Engineer: The target is YtrA, an HTH-type transcriptional repressor from Micromonospora, possibly just one domain of it. The site is mostly helical, with a neighbouring strand and loops, and the binder is an antibody Fv.

The target sequence is: MPRKPVYEQVVDDVTASIRSGTLKPGDKLPTIAELARQYSSSDNPIKRALWILDERGWIEVHQGKGSYVAPEPPA

The starting design is: VH: QVQLVQSGAEVKKPGASVKVSCKAFGYTSTDYLAHWVRQAPGQGLEWVGWINMDNGYTRYAQKFQGRVTMTRDTSISTAYMELSRLRSDDTAVYYCARQLLTSDGRYFDYWGQGTMVTVSS VL: DIQMTQSPSSVSASVGDRVTIACQASQSIDDLLNWYQQRPGKAPQLLIYKADTLESGVPSRFSGSGSGTDFTLTINSLQPEDFATYYCQQVLSRPLTFGGGTKLEIK

The predicted pose of the binder on its target:
Amino acid sequence: MPRKPVYEQVVDDVTASIRSGTLKPGDKLPTIAELARQYSSSDNPIKRALWILDERGWIEVHQGKGSYVAPEPPA
Amino acid sequence: QVQLVQSGAEVKKPGASVKVSCKAFGYTSTDYLAHWVRQAPGQGLEWVGWINMDNGYTRYAQKFQGRVTMTRDTSISTAYMELSRLRSDDTAVYYCARQLLTSDGRYFDYWGQGTMVTVSS
Amino acid sequence: DIQMTQSPSSVSASVGDRVTIACQASQSIDDLLNWYQQRPGKAPQLLIYKADTLESGVPSRFSGSGSGTDFTLTINSLQPEDFATYYCQQVLSRPLTFGGGTKLEIK
């Protein structure tokens, strides 16, 4: 079975964690390096996932400071 | 058919501000980003930033941080870009462009016609 | 910032020719590269996204290829309407940077 791309795995997992309340508004996400290790991935698929989450309103990416769950994430 | 229509050309003095509008016709949903891209005369394309039409969140290129403000009015399907403390090197055509919030790609499928902003003494 | 380098900066060609335009990213961007066409005095128009996917309504003489850092746009059998400036764009990370452009001129 083909595995879905790492960026989709990260988007789906972070989205699910926010919906479940495991990640709460204002919580800081792991760093790019930490996520890359968790998913056995290079940095670029992680960056892609964070960008998708940011533009869809799940998180806020602050260059040089990290990524945080949005104050009012999508339902 | 979707069409993005921008406000007309502006001539400004250094130090002034300009506000450009971009109205979407043929599409009233808010499930997209409105991007702003500028092009100085005879030069290439430079990304300025985006606004999420659904929630109003913005992201700006660092170069414009502190001088640009993007807003929207969803009731009239319109995005705005305001650039302050204008200088002569802000002279450019300013384009708005749409990116749908989808998982299948990240691209600007419709562009406005452009708004020429001229900054001169 | 990810820098996008296009080559050549300009090319002269005749109707019917095949032209290849290159775009190189300063780091891997996977397939997150778009190509735009800008005719004189007009807004850019999307040609290709995800490196090789043609936008609806774009003629099949246009094709894109590449992944990672090296990408090409190929135009087979040039038509008069193809004389324009072409830009690549990376969409992996902000700022969403464009290449410097390639001007395609009639010989």
């Amino acid at each position: 079975m083909p595995r879905k791309p790492v960026y989709e795995q990260v988007v789906d997992d972070v989205t699910a964690s926010i919906r479940s309340g495991t990640l709460k508004p204002g919580d800081k996400l792991p760093t790019i390096a930490e996520l890359a290790r968790q998913y056995s991935s290079s940095d670029n698929p992680i960056k892609r996932a964070l960008w998708i989450l940011d533009e869809r309103g799940w998180i806020e990416v602050h260059q040089g400071k990290g990524s945080y769950v949005a104050p009012e994430p999508p339902a | 058919q979707v069409q993005l229509v921008q406000s007309g050309a502006e001539v400004k003095k250094p130090g002034a501000s300009v506000k450009v509008s971009c109205k979407a016709f043929g599409y009233t949903s808010t499930d997209y980003l409105a991007h702003w891209v500028r092009q100085a005369p005879g030069q290439g394309l430079e990304w300025v930033g985006w606004i999420n039409m659904d929630n109003g969140y913005t992201r700006y290129a660092q170069k414009f941080q502190g001088r640009v403000t993007m807003t929207r009015d969803t009731s009239i399907s319109t995005a705005y870009m305001e650039l302050s403390r204008l200088r002569s090197d802000d002279t450019a055509v300013y384009y708005c462009a749409r990116q749908l919030l989808t998982s299948d790609g990240r691209y600007f499928d419709y562009w406005g016609q452009g708004t020429m902003v001229t900054v001169s003494s | 910032d990810i820098q996008m380098t296009q080559s050549p900066s300009s090319v002269s060609a005749s109707v019917g020719d095949r032209v290849t335009i290159a775009c190189q990213a300063s780091q891997s961007i996977d397939d997150l590269l778009n190509w735009y066409q800008q005719r004189p005095g007009k807004a850019p128009q999307l040609l290709i996204y995800k490196a090789d996917t043609l936008e609806s309504g774009v003629p099949s003489r246009f094709s894109g290829s590449g992944s990672g850092t090296d990408f090409t746009l190929t135009i087979n059998s040039l038509q008069p309407e193809d004389f324009a400036t072409y830009y690549c764009q990376q969409v992996l990370s902000r700022p969403l940077t464009f290449g410097g452009g390639t001007k395609l001129e009639i010989k």

How do they meet?

Analyst: All structures and binding effects here are computed predictions, not measurements. Numbering runs sequentially along each chain, without an antibody scheme.

Heavy L33, W50 and L101 rest against target E55, while heavy Q99 hydrogen-bonds to it and heavy N52 to its backbone. Heavy R59 and light R94 form salt bridges with target D54. Heavy R106 lies against target W51, near the like charge of target R48. Light L32 and L92 both touch that arginine, and target N44 meets light L92 and the backbone of light S28.

Engineer: What happens to binding with D to N at heavy position 54?

Analyst: It likely goes up a great deal, and this mutant becomes the running best. Neither residue at this CDR-H2 position holds a steady target contact. Elsewhere, light D30 gains packing and a hydrogen bond with target N44. Removing a negative charge may suit an acidic part of the site, but no local contact explains the gain.

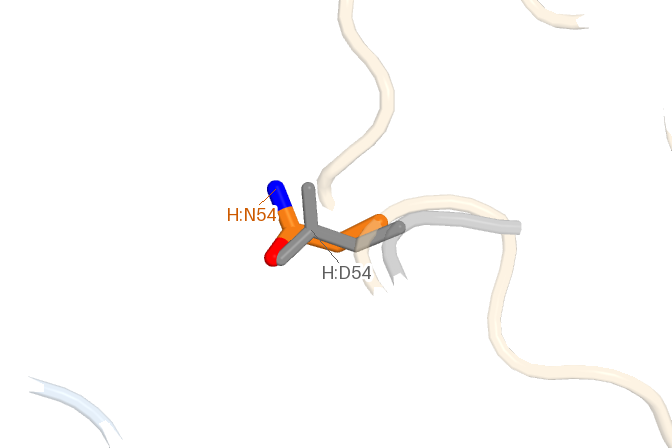
D to N at heavy position 54, with the old side chain gray and the new one orange; target residues, blue in close-ups, are too distant to appear. Dashes in these pictures mark polar contacts in a single prediction; the text counts only contacts that most of the models share.

Engineer: Tell me if L to S at light position 92 compromises binding.

Analyst: Yes, predicted binding is badly compromised. The CDR-L3 leucine rests against target N44 and K47, whereas serine makes no lasting contact. Light S28 loses its backbone hydrogen bond to target N44, and light L32 moves from target R48 to W51. Serine is probably too small and polar to support this edge, so leucine stays.

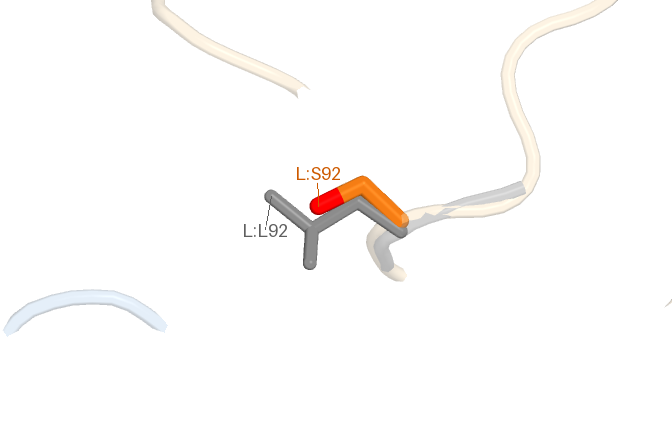
L to S at light position 92, with the old binder overlaid on the new pose.

Engineer: Describe the binding consequence of D to W at light position 30.

Analyst: Decline, and the predicted drop is large. In CDR-L1, aspartate hydrogen-bonds to and packs against target N44; tryptophan lies against target K47 instead. Light S28 and L92 also let go of target N44. New heavy-chain hydrogen bonds to the target backbone apparently cannot compensate.

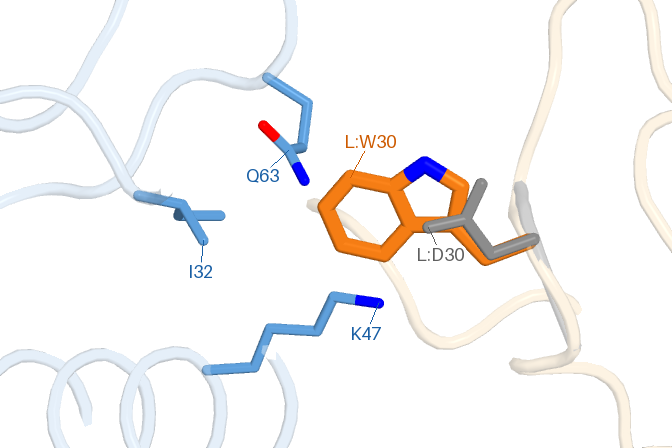
D to W at light position 30, with target I32, K47 and Q63, and the old binder overlaid on the new pose.

Engineer: Comment on whether D to L at light position 30 favours or disfavours binding.

Analyst: It strongly disfavours predicted binding. Leucine also trades target N44 for K47, the pose shifts, and light S28 and L92 again lose their hold on target N44. A smaller hydrophobic residue repeats the pattern, which suggests that the missing polar contact matters beyond tryptophan's bulk. Aspartate stays.

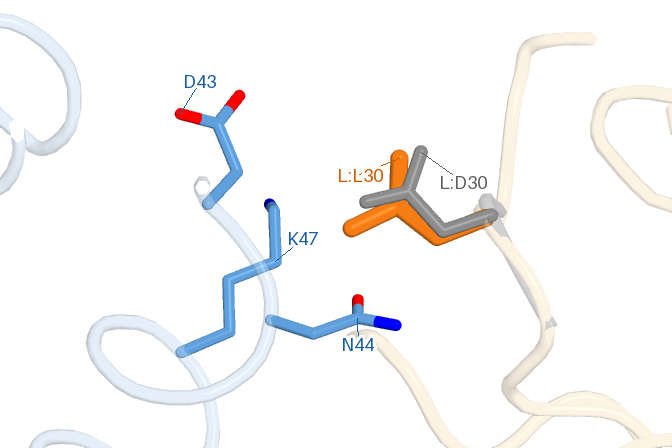
D to L at light position 30, with target D43, N44 and K47, and the old binder overlaid on the new pose.

Engineer: Can you tell me how binding shifts, if at all, with D to Y at heavy position 104?

Analyst: It isn't predicted to shift appreciably, so the running best stands. The CDR-H3 aspartate makes a backbone hydrogen bond to target R48. Tyrosine instead spreads over target Y7, E8, V11, I52 and R56 and hydrogen-bonds to target D12, while light D31 gains a salt bridge with target R48. The cost of burying charged surface may cancel the added contact.

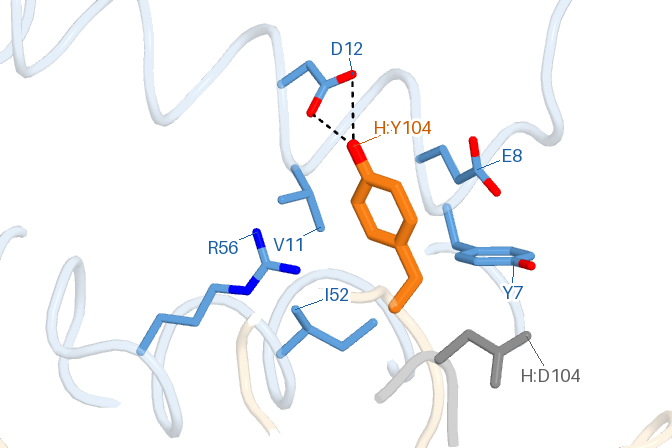
D to Y at heavy position 104, with target Y7, E8, V11, D12, I52 and R56.

Engineer: Suppose someone changes D to K at light position 31. Is that an upgrade for binding?

Analyst: No, a large predicted downgrade. Aspartate only grazes target R48, and lysine finds no steady partner. Heavy D104 loses its backbone bond to target R48, and light D30 loses target N44. A positive charge near that arginine plausibly unsettles the surrounding contacts.

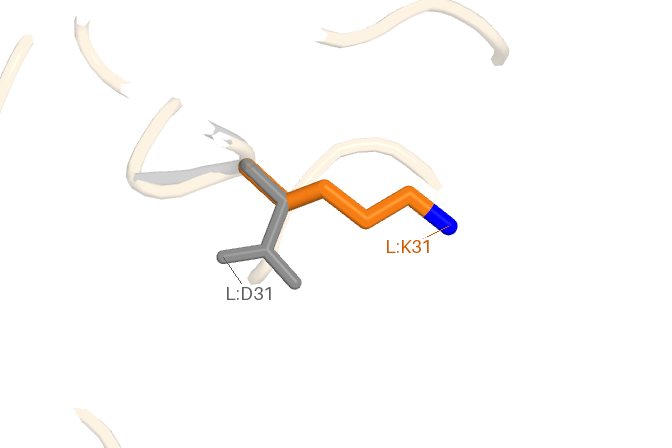
D to K at light position 31, with the old binder overlaid on the new pose.

Engineer: What happens to binding with Y to S at heavy position 57?

Analyst: It likely goes up, and this mutation joins heavy N54 in the running best. The CDR-H2 tyrosine leans on target G57, while serine has no steady contact. The ring is evidently dispensable, but the contacts don't explain why removing it helps.

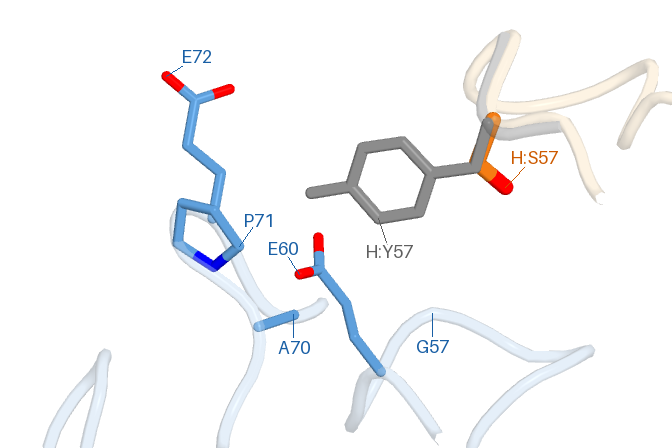
Y to S at heavy position 57, with target G57, E60, A70, P71 and E72.

Engineer: Tell me if D to Q at light position 31 compromises binding.

Analyst: No, predicted binding is intact, though no better, so aspartate stays. Glutamine gives up only the faint touch on target R48. Since a neutral residue is tolerated, lysine's penalty probably owes more to adding positive charge than to removing negative charge.

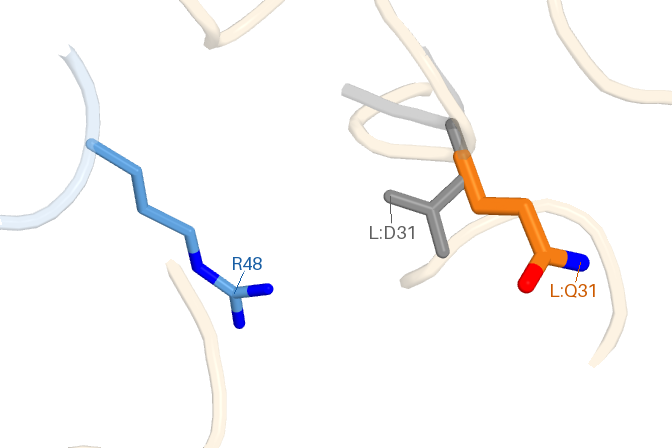
D to Q at light position 31, with target R48.

Engineer: Give me a verdict on the effect of R to I at heavy position 106.

Analyst: Decline, by prediction. In the running best, this CDR-H3 arginine lies against target W51 and forms a salt bridge with target E55. Isoleucine does neither and touches target R48 instead, while light R94 loses a hydrogen bond to the backbone of target V61. The short, uncharged side chain seems unable to replace arginine's reach and charge.

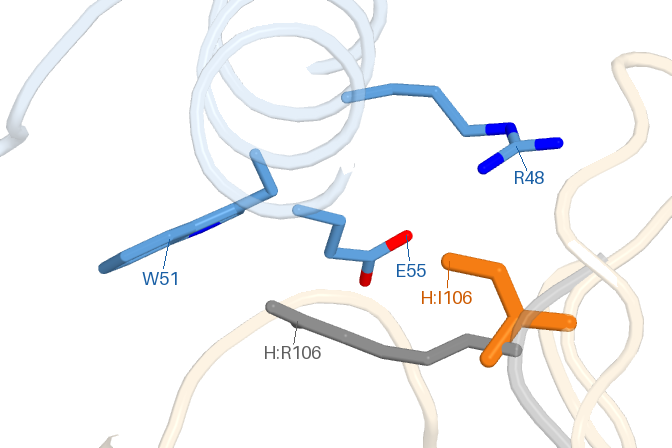
R to I at heavy position 106, with target R48, W51 and E55.

Engineer: Does V to G at light position 91 favour or disfavour binding?

Analyst: It does neither in the predictions, and valine is kept. Both residues merely brush target W51, so this CDR-L3 side chain appears to contribute little. Heavy S103 gains contact with target Y7 and a backbone hydrogen bond to target R48, without net benefit.

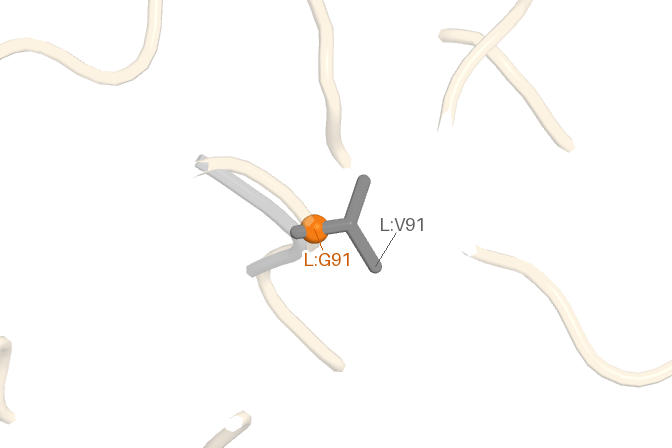
V to G at light position 91, with no target residue near enough to draw.

Engineer: How does binding shift, if at all, with R to Y at heavy position 106?

Analyst: It is computed to shift sharply downward. Tyrosine touches and hydrogen-bonds to target E55, but the salt bridge and the packing against target W51 disappear. Heavy Q99 also loses its bond to target E55, and light R94 its bond to target V61. Taken with isoleucine, this suggests that a neutral contact cannot stand in for the charge pair.

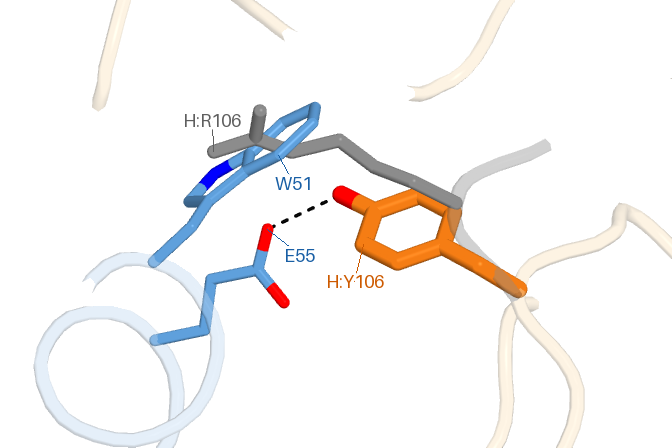
R to Y at heavy position 106, with target W51 and E55.

Engineer: Suppose the mutation is D to M at light position 30. Is that an upgrade?

Analyst: No, a steep downgrade is expected. Methionine settles against target N44, P45 and R48, but aspartate's hydrogen bond to target N44 is gone. Tryptophan, leucine and methionine all lack that bond, and methionine suffers even with the neighbouring contacts preserved. The position seems to need a short polar acceptor.

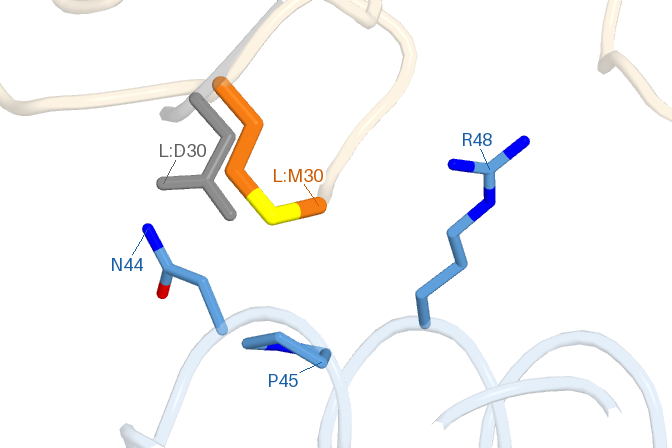
D to M at light position 30, with target N44, P45 and R48.

Engineer: What happens to binding with G to D at heavy position 105?

Analyst: It likely goes up, and the mutation is carried into the running best. Glycine scarcely reaches target W51, whereas aspartate forms a salt bridge with target R48, the probable source of the gain. Nearby in CDR-H3, heavy S103 adds a backbone hydrogen bond to target R56, and heavy D104 meets target Y7, though it also nears the like charge of target E8. Light L92 loses target K47, and light R94 loses target V61.

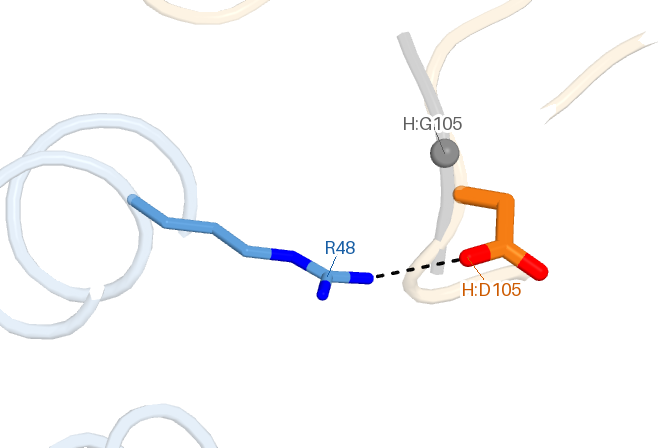
G to D at heavy position 105, with target R48.

Engineer: Tell me if N to D at heavy position 52 compromises binding.

Analyst: Yes, modelled binding is severely compromised. The CDR-H2 asparagine hydrogen-bonds to the backbone of target E55, while aspartate hardly contacts that residue. Heavy D104 also loses its backbone bond to target R48. Aspartate has a similar shape, but it lacks the amide donor and brings negative charge beside a glutamate; either could explain the drop.

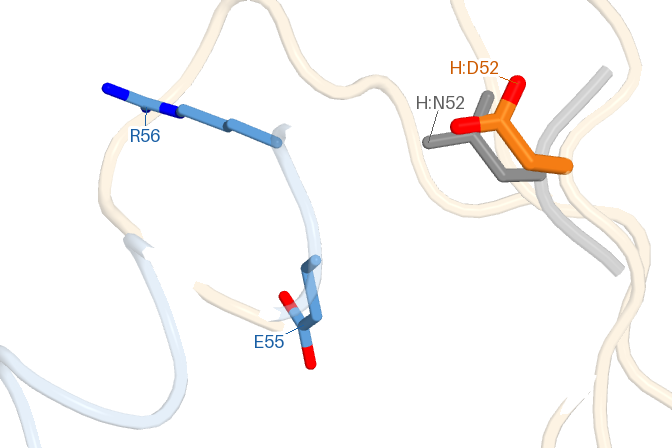
N to D at heavy position 52, with target E55 and R56.

Engineer: What is the binding consequence of D to W at heavy position 104?

Analyst: None, or nearly none, as predicted. By now the aspartate packs against and hydrogen-bonds to target Y7 and forms a salt bridge with target R56. Tryptophan exchanges those polar bonds for packing across target Y7, E8, V11 and I52, keeping the backbone bond to target R48. As with tyrosine, the trade looks even, and aspartate stays.

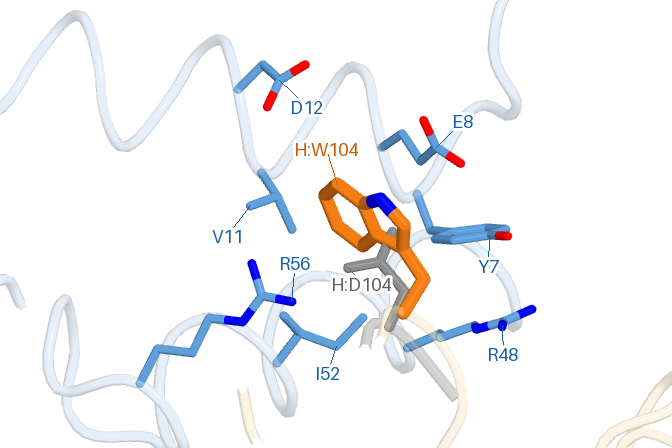
D to W at heavy position 104, with target Y7, E8, V11, D12, R48, I52 and R56.

Engineer: Comment on whether L to K at light position 92 favours or disfavours binding.

Analyst: It heavily disfavours computed binding. Lysine replaces leucine's packing against target N44 with a hydrogen bond, but light S28 and D30 lose their own bonds to that residue, and heavy D104 loses its backbone bond to target R48. Together with serine, this suggests that a nonpolar side chain here holds the polar contacts in place.

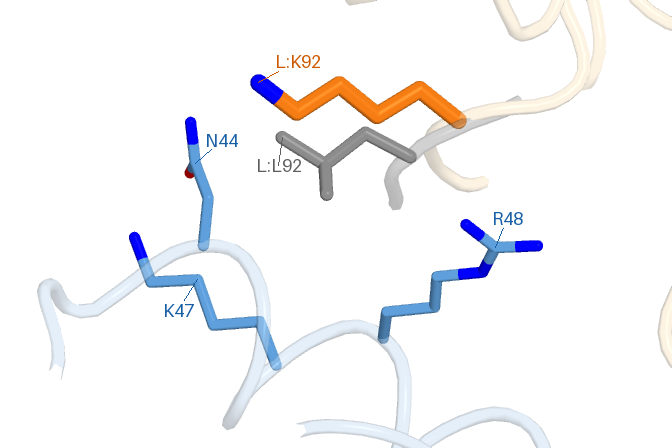
L to K at light position 92, with target N44, K47 and R48.

Engineer: Which design comes out best overall?

Analyst: The one combining D to N at heavy position 54, Y to S at heavy position 57 and G to D at heavy position 105. Its predicted binding is far better than the start's, and its interface is modelled with confidence.

Its sequence is: VH: QVQLVQSGAEVKKPGASVKVSCKAFGYTSTDYLAHWVRQAPGQGLEWVGWINMNNGSTRYAQKFQGRVTMTRDTSISTAYMELSRLRSDDTAVYYCARQLLTSDDRYFDYWGQGTMVTVSS VL: DIQMTQSPSSVSASVGDRVTIACQASQSIDDLLNWYQQRPGKAPQLLIYKADTLESGVPSRFSGSGSGTDFTLTINSLQPEDFATYYCQQVLSRPLTFGGGTKLEIK

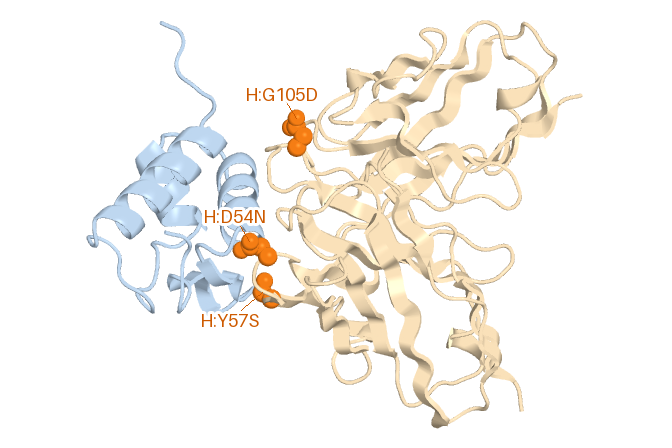
The whole final complex, with the target pale blue, the binder pale orange and side chains that differ from the start as orange spheres.

Engineer: What does this target want from a binder?

Analyst: The predictions favour well-matched polar partners. Target E55 wants an amide at heavy 52 and arginine at heavy 106, alongside heavy Q99 and packing from heavy L33, W50 and L101. Target R48 suits aspartate at heavy 105. Target N44 wants aspartate's hydrogen bond at light 30 and leucine's nonpolar surface at light 92. Heavy R59 and light R94 pair with target D54, although no mutant tests them.

At the margins, the predictions prefer asparagine at heavy 54 and serine at heavy 57. They tolerate aromatics at heavy 104, glutamine at light 31 and glycine at light 91, without rewarding them. They argue against hydrophobic residues at light 30, lysine at light 31, serine or lysine at light 92, aspartate at heavy 52 or 54, and uncharged replacements at heavy 106. More contact alone does not bring better predicted binding.